The target is ribonuclease H from a Parcubacteria group bacterium, an enzyme of the family that cleaves RNA in RNA–DNA hybrids.

Target sequence: MIALYTDGGARGNPGIAGAGVHIQNEESETIEDCSKALGTATNNEAEYHAVILGLSRLIERYGGALTGMQVELKLDSELIGRQLIGTYRVKSPRLRALYNEVTRLRHSVPLLTITTIPREENKIADKLANKAMDGQK

The starting design is a 75-residue minibinder with three helices: NRLIRIAIKIFRIIEAIKREYRRRRRRRGYSSEPSDEDIELANIYIDLEDFLWELLQKMSPKDRRKAQRIIRRLQ

The predicted pose of the binder on its target:
Amino acid sequence: MIALYTDGGARGNPGIAGAGVHIQNEESETIEDCSKALGTATNNEAEYHAVILGLSRLIERYGGALTGMQVELKLDSELIGRQLIGTYRVKSPRLRALYNEVTRLRHSVPLLTITTIPREENKIADKLANKAMDGQK
Amino acid sequence: NRLIRIAIKIFRIIEAIKREYRRRRRRRGYSSEPSDEDIELANIYIDLEDFLWELLQKMSPKDRRKAQRIIRRLQ
């Protein structure tokens, strides 16, 4: 089982934004850490971009093997997590475009589960997102 | 600079709603299902964020940067 930790944030909402991704194996060993500068975005957009980044990295790393792999997406935004599970509707046009991209990527990850975690349990992804924000003007 | 003052007030309301949503989540537990009120709060929060985005786009670049700097300090 793969644990995929994602976090996104913005400095001023909207503002300078970044995405952070931390991927672990079952033994909590790091498979990959990455981050991405997002330019200007809202906090919620950054959270979605982090999920897109994380799923994209898994797909690139594992290809077709990913279809038989259990992946747990862990994020600290209940709002985004609930939208992805289907409990909350995605009314915002800006967020719906990102939601649709996640849905497309999920076709390659059929054994995906989504878990909302406390912020205290998402420190590495948070640090990576902040690194991406700090590297921008 | 009425637009800047309005944007700051909207931001403060967004933060108040986020605090209430987080308080409700902690009280109900992280694995519990949200209530109808929780869902309504989440929808209001998103609507206000979209409105704040649009308001900032109506400002001059100079005023937008000033508003965003103030918002960042309040965060």

The site runs from the target's A10–P14 strand and loop, past T40–E45, to the helix carrying E78, L79 and R82, with Y88–L95 and T116–R119 alongside. Every structure and binding outcome here comes from computation rather than experiment. Each step changes the incumbent, the best design so far, and is compared with it.

The first step, W53H in the binder's second helix, is predicted to impair binding. The tryptophan lies against target P14, T40, A41, T42 and R94, whereas the histidine variant cannot be placed reliably on the target. A smaller, more polar ring probably cannot cover that broad patch.

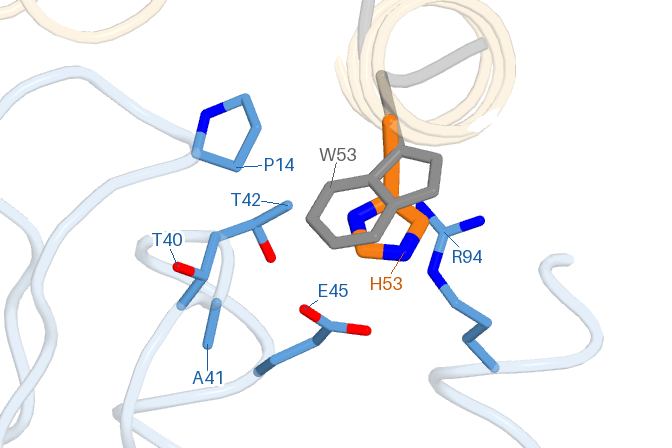
W53H beside target P14, T40–T42 and R94, with the old side chain gray, the new one orange and target residues blue. Throughout, dashed lines are the polar contacts of just the one model drawn; only those that persist from model to model count as bonds in the text.

With R28F, in the first helix, predicted binding is unchanged. The arginine pairs with target E78 but also sits near the like-charged R82, and phenylalanine makes no lasting contact. Binder R25 takes up both relationships, which may explain the even result. R28 stays.

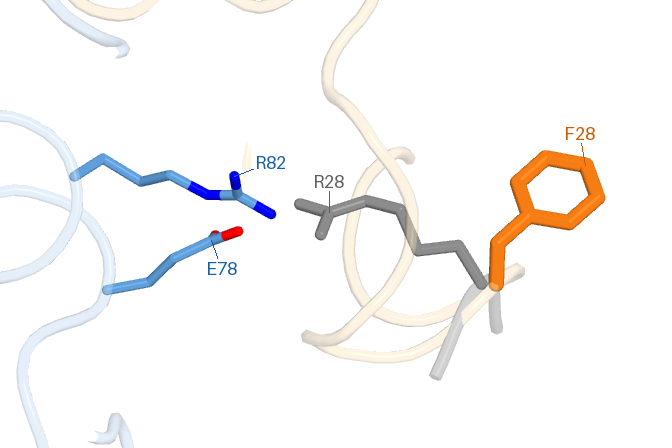
R28F with target E78 and R82.

R25D, a turn earlier on that helix, is expected to hurt. The arginine rests against target E78, and with aspartate no dependable binding mode emerges. A short acid may be unable to supply that packing while bringing negative charge toward E78.

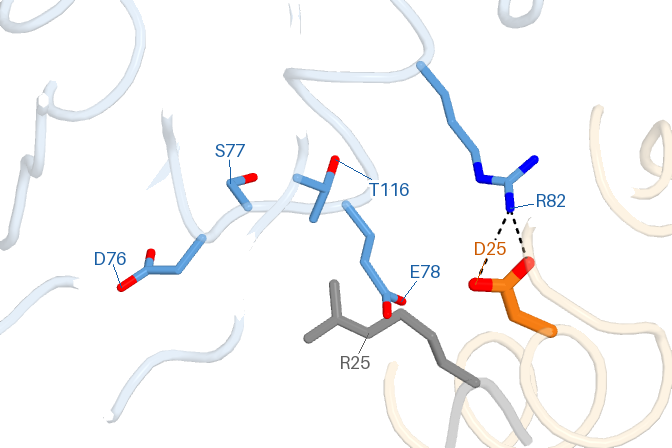
R25D with target D76, E78, R82 and T116.

Predicted binding is reduced by D50G in the second helix. The aspartate hydrogen-bonds to target S92, and without it the model cannot settle on a complex. Glycine removes the acceptor and also favors helix poorly, so either effect could be responsible.

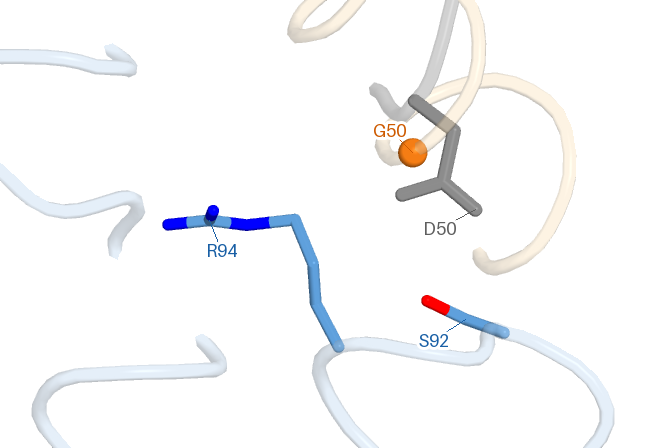
D50G with target S92 and R94.

The Q68S variant, altered in the third helix, is predicted to bind more weakly. The glutamine only grazes target P14, G15 and T40, yet serine leaves the binder's placement uncertain. Such light contacts do not explain the loss.

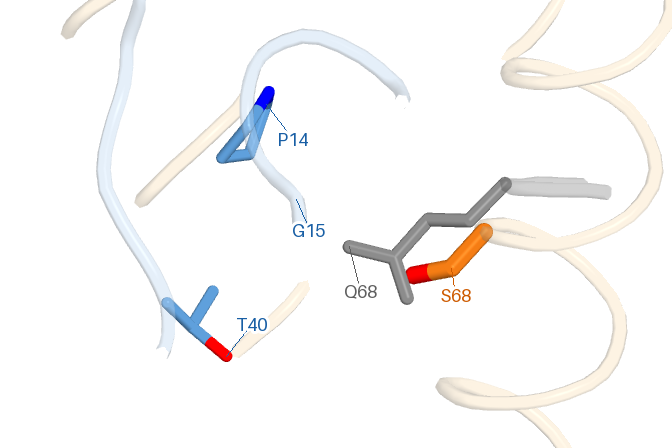
Q68S with target P14, G15 and T40.

I46V, in the second helix, is predicted to improve binding. Both side chains nestle against target L79 and L95. Elsewhere, binder Y45 gains a hydrogen bond to target N44 and binder R25 one to T116, although binder R22 approaches the like-charged R119. Trimming one carbon may let the helix seat better while preserving its hydrophobic contact. This design becomes the incumbent.

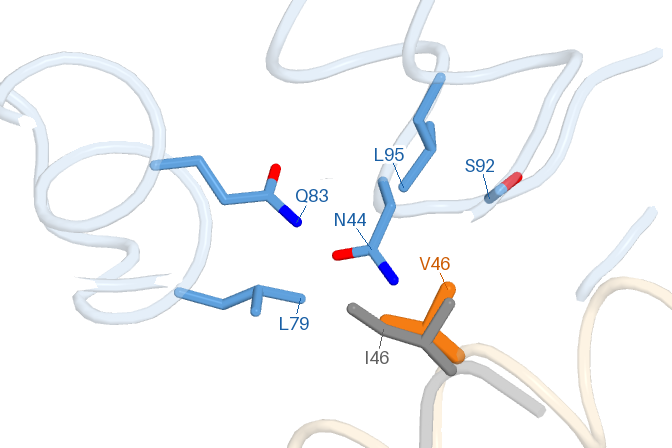
I46V with target N44, L79 and L95.

S32G, in the loop after the first helix, and N43H, in the second helix, are together expected to help. Serine only brushes target E78 and R82, whereas the glycine backbone hydrogen-bonds to R82, perhaps through added flexibility. Histidine reaches target R89 and K91, where asparagine had no stable partner. Binder R25 loses its bond to T116. Both changes are kept, and their contributions cannot be separated.

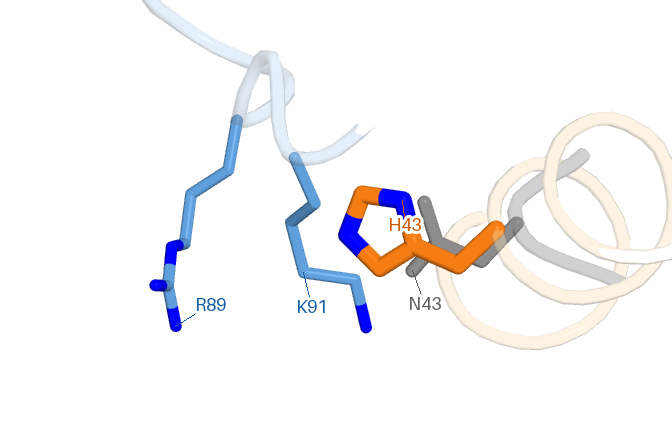
N43H with target R89 and K91.

Predicted binding is improved by I71F in the third helix. Isoleucine contacts target G12, and phenylalanine extends that contact to P14, while binder R25 regains its bond to T116. A flat ring plausibly suits the exposed glycine backbone and neighboring proline. F71 is carried forward.

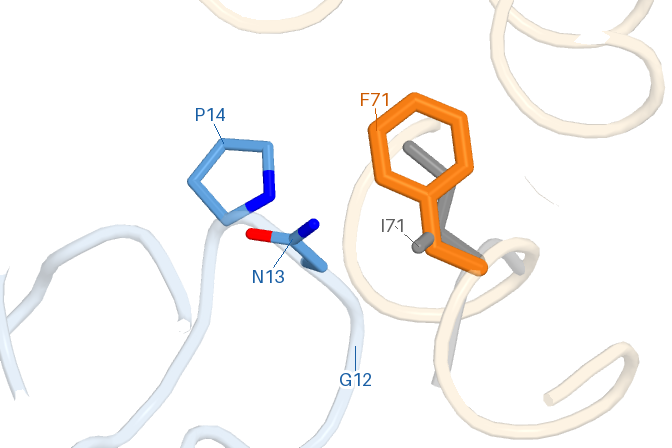
I71F with target G12, N13 and P14.

L52D, in the second helix, is predicted to impair binding severely. Leucine sits against target P14, and the aspartate variant finds no convincing position on the target. The likely cost is putting a charge, which needs water or a polar partner, against a nonpolar ring.

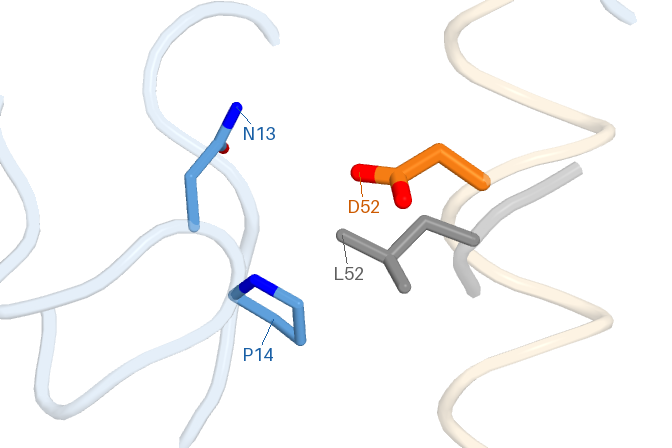
L52D with target N13 and P14.

The loop change Y30L leaves predicted binding about where it was. Tyrosine covers target I117 and P118, while leucine holds only P118. Binder R25 loses its salt bridge to E78 and its bond to T116, and binder E49 its bond to T42, so these particular links appear dispensable. The incumbent keeps Y30.

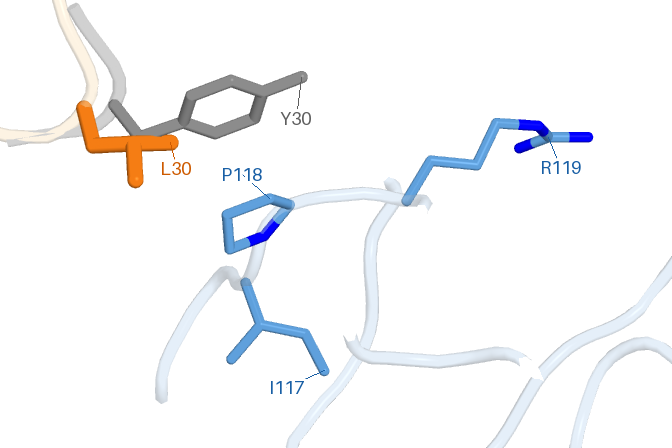
Y30L with target I117, P118 and R119.

P34Q, in the same loop, is expected to hurt badly. Proline leans on target R82 and Y88, and glutamine keeps those contacts and even hydrogen-bonds to both. However, binder E33 loses its salt bridge to R82, and binder R25 its bond to T116. My inference is that proline's rigidity shapes the loop, and that new hydrogen bonds cannot compensate for its loss.

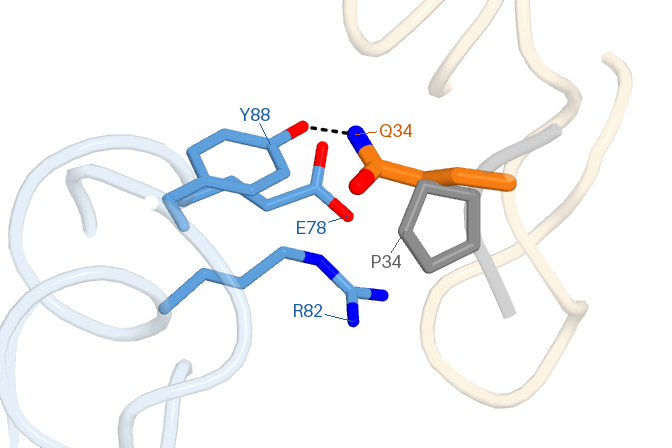
P34Q with target E78, R82 and Y88.

With F11N in the first helix, the binder is predicted to bind more tightly. Phenylalanine hardly meets target N13, but asparagine hydrogen-bonds to its backbone, and binder Q75 gains a bond to the backbone of target A10. A compact amide seems well matched to this loop's exposed peptide groups. The variant takes over as incumbent.

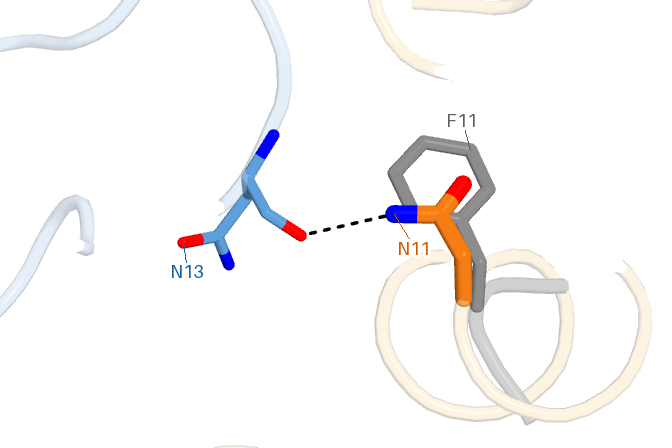
F11N with target N13.

Combining R25E in the first helix with Q68E in the third makes no real difference to predicted binding. Binder residue 25 gives up hydrogen bonds to target T116 and the D76 backbone, but still lies against E78 despite their matching charges. Residue 68 remains marginal to target P14 and T40, and binder A42 gains contact with L79. Set beside R25D and Q68S, this suggests that length matters more than charge at both positions, though the pairing and the altered background limit the comparison. Neither change is kept.

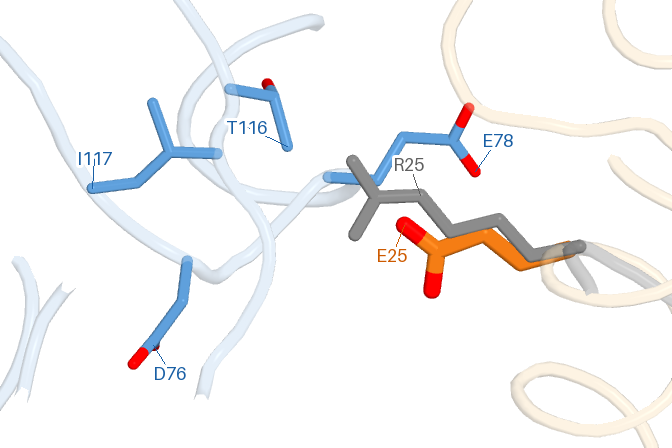
R25E with target D76, E78, T116 and I117.

R72Q, in the third helix, is expected neither to help nor to hurt. Glutamine preserves the contact with target R11 and removes the juxtaposition of positive charges. That repulsion apparently costs little, perhaps because water screens it, and R72 remains.

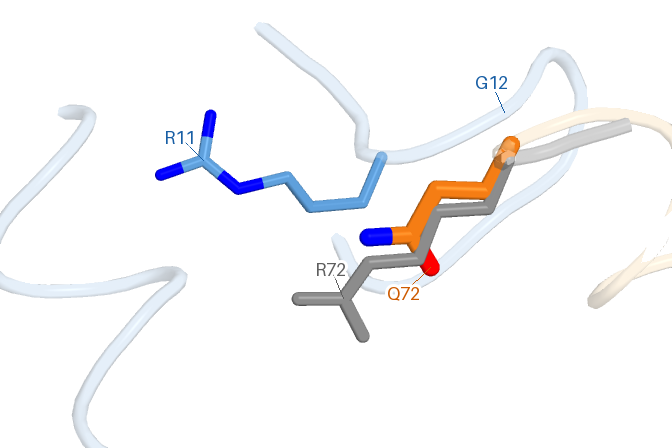
R72Q with target R11 and G12.

Predicted binding is reduced by N11K in the binder's first helix. Lysine bonds to the backbone of target G12 as well as N13, and binder Q75 gains contact with G12. But binder Y45 and E49 lose their packing against target N44, and binder R25 its bond to T116. The long side chain may secure its local bonds by shifting the rest of the interface, so N11 stays.

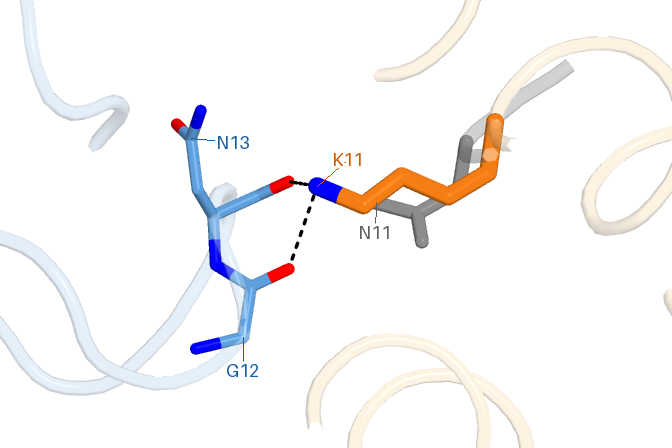
N11K with target G12 and N13.

The loop change E33P has no appreciable effect on predicted binding. Glutamate's salt bridge to target R82 gives way to a glancing contact. The bridge therefore looks optional, and its loss alone is unlikely to explain P34Q. The incumbent stands.

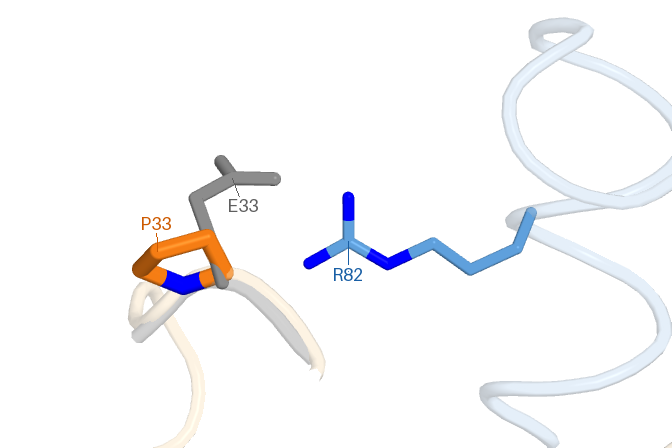
E33P with target R82.

For F71Y, in the third helix, predicted binding holds level. Tyrosine retains target G12 and P14, adds N13 and hydrogen-bonds to the P14 backbone, as binder Q68 now does too. Binder A42 gains contact with L79, but binder Y45 loses its packing against N44, and binder Q75 its bond to A10. These may cancel, with the ring supplying the main benefit. F71 is retained.

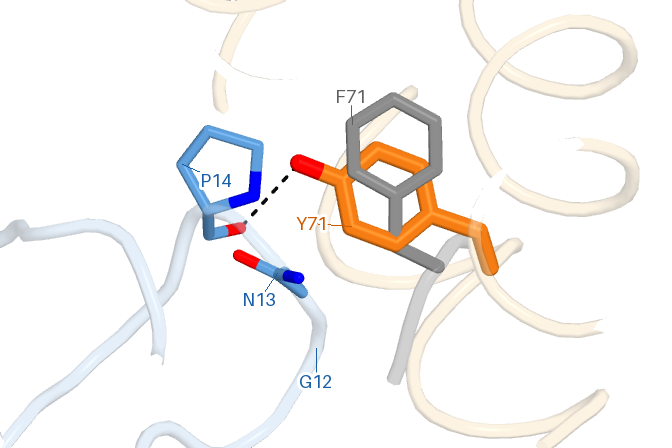
F71Y with target G12, N13 and P14.

E15Q in the first helix, made together with R72E in the third, leaves predicted binding essentially unchanged. Binder residue 15 loses its faint contact with target N13. Glutamate at 72 still lies against target R11 and forms a salt bridge with K137. As with R72Q, a better charge match brings no evident gain, although E15Q could mask one. Neither is adopted.

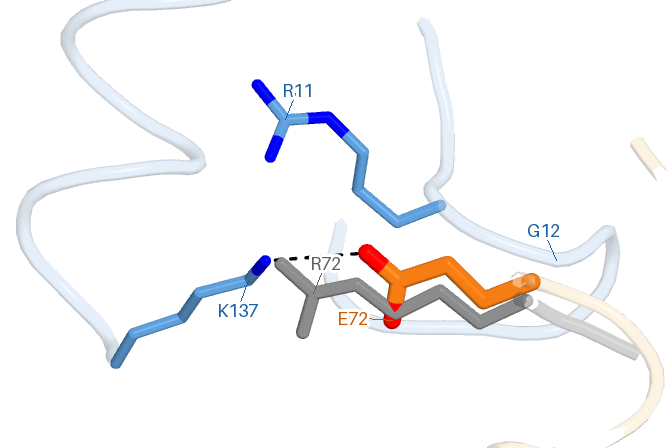
R72E with target R11, G12 and K137.

The best design overall carries F11N, S32G, N43H, I46V and I71F. It is predicted to bind far more tightly than the start, with a confidently modelled interface.

Final sequence: NRLIRIAIKINRIIEAIKREYRRRRRRRGYSGEPSDEDIELAHIYVDLEDFLWELLQKMSPKDRRKAQRIFRRLQ

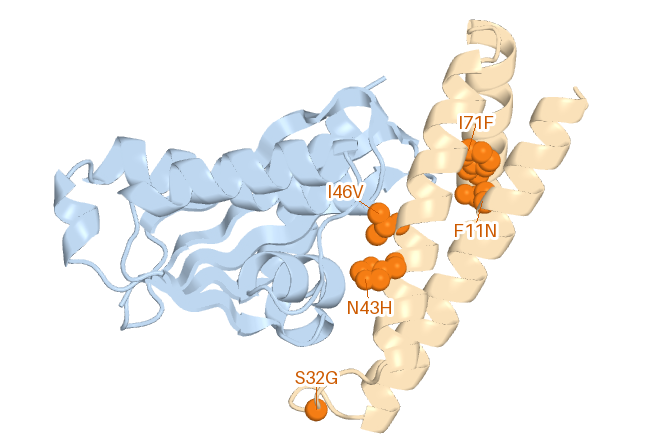
The final complex, with the target pale blue, the binder pale orange and side chains that differ from the start as orange spheres.

The predictions favor a binder that covers target P14 and its surroundings with hydrophobic side chains: tryptophan at binder position 53, leucine at 52 and an aromatic ring at 71. Target L79 and L95 prefer valine to isoleucine at 46. Among polar contacts, the models favor a compact amide at 11 for the N13 backbone and aspartate at 50 for S92. They also favor proline at 34 beside target R82 and Y88, and G32 with H43 as a pair. Binder Y21, Y45 and E49 hydrogen-bond to target E78, Y88, N44 and N13 between them, but go untested.

The changes predicted to hurt are a smaller polar ring at 53, an acid at 52, glycine at 50, lysine at 11, glutamine at 34 and the short side chains tried at 25 and 68. Positions 28, 30, 33 and 72 look tolerant. On this target, the predictions reward close fit and loop shape more consistently than extra hydrogen bonds or better-matched charges.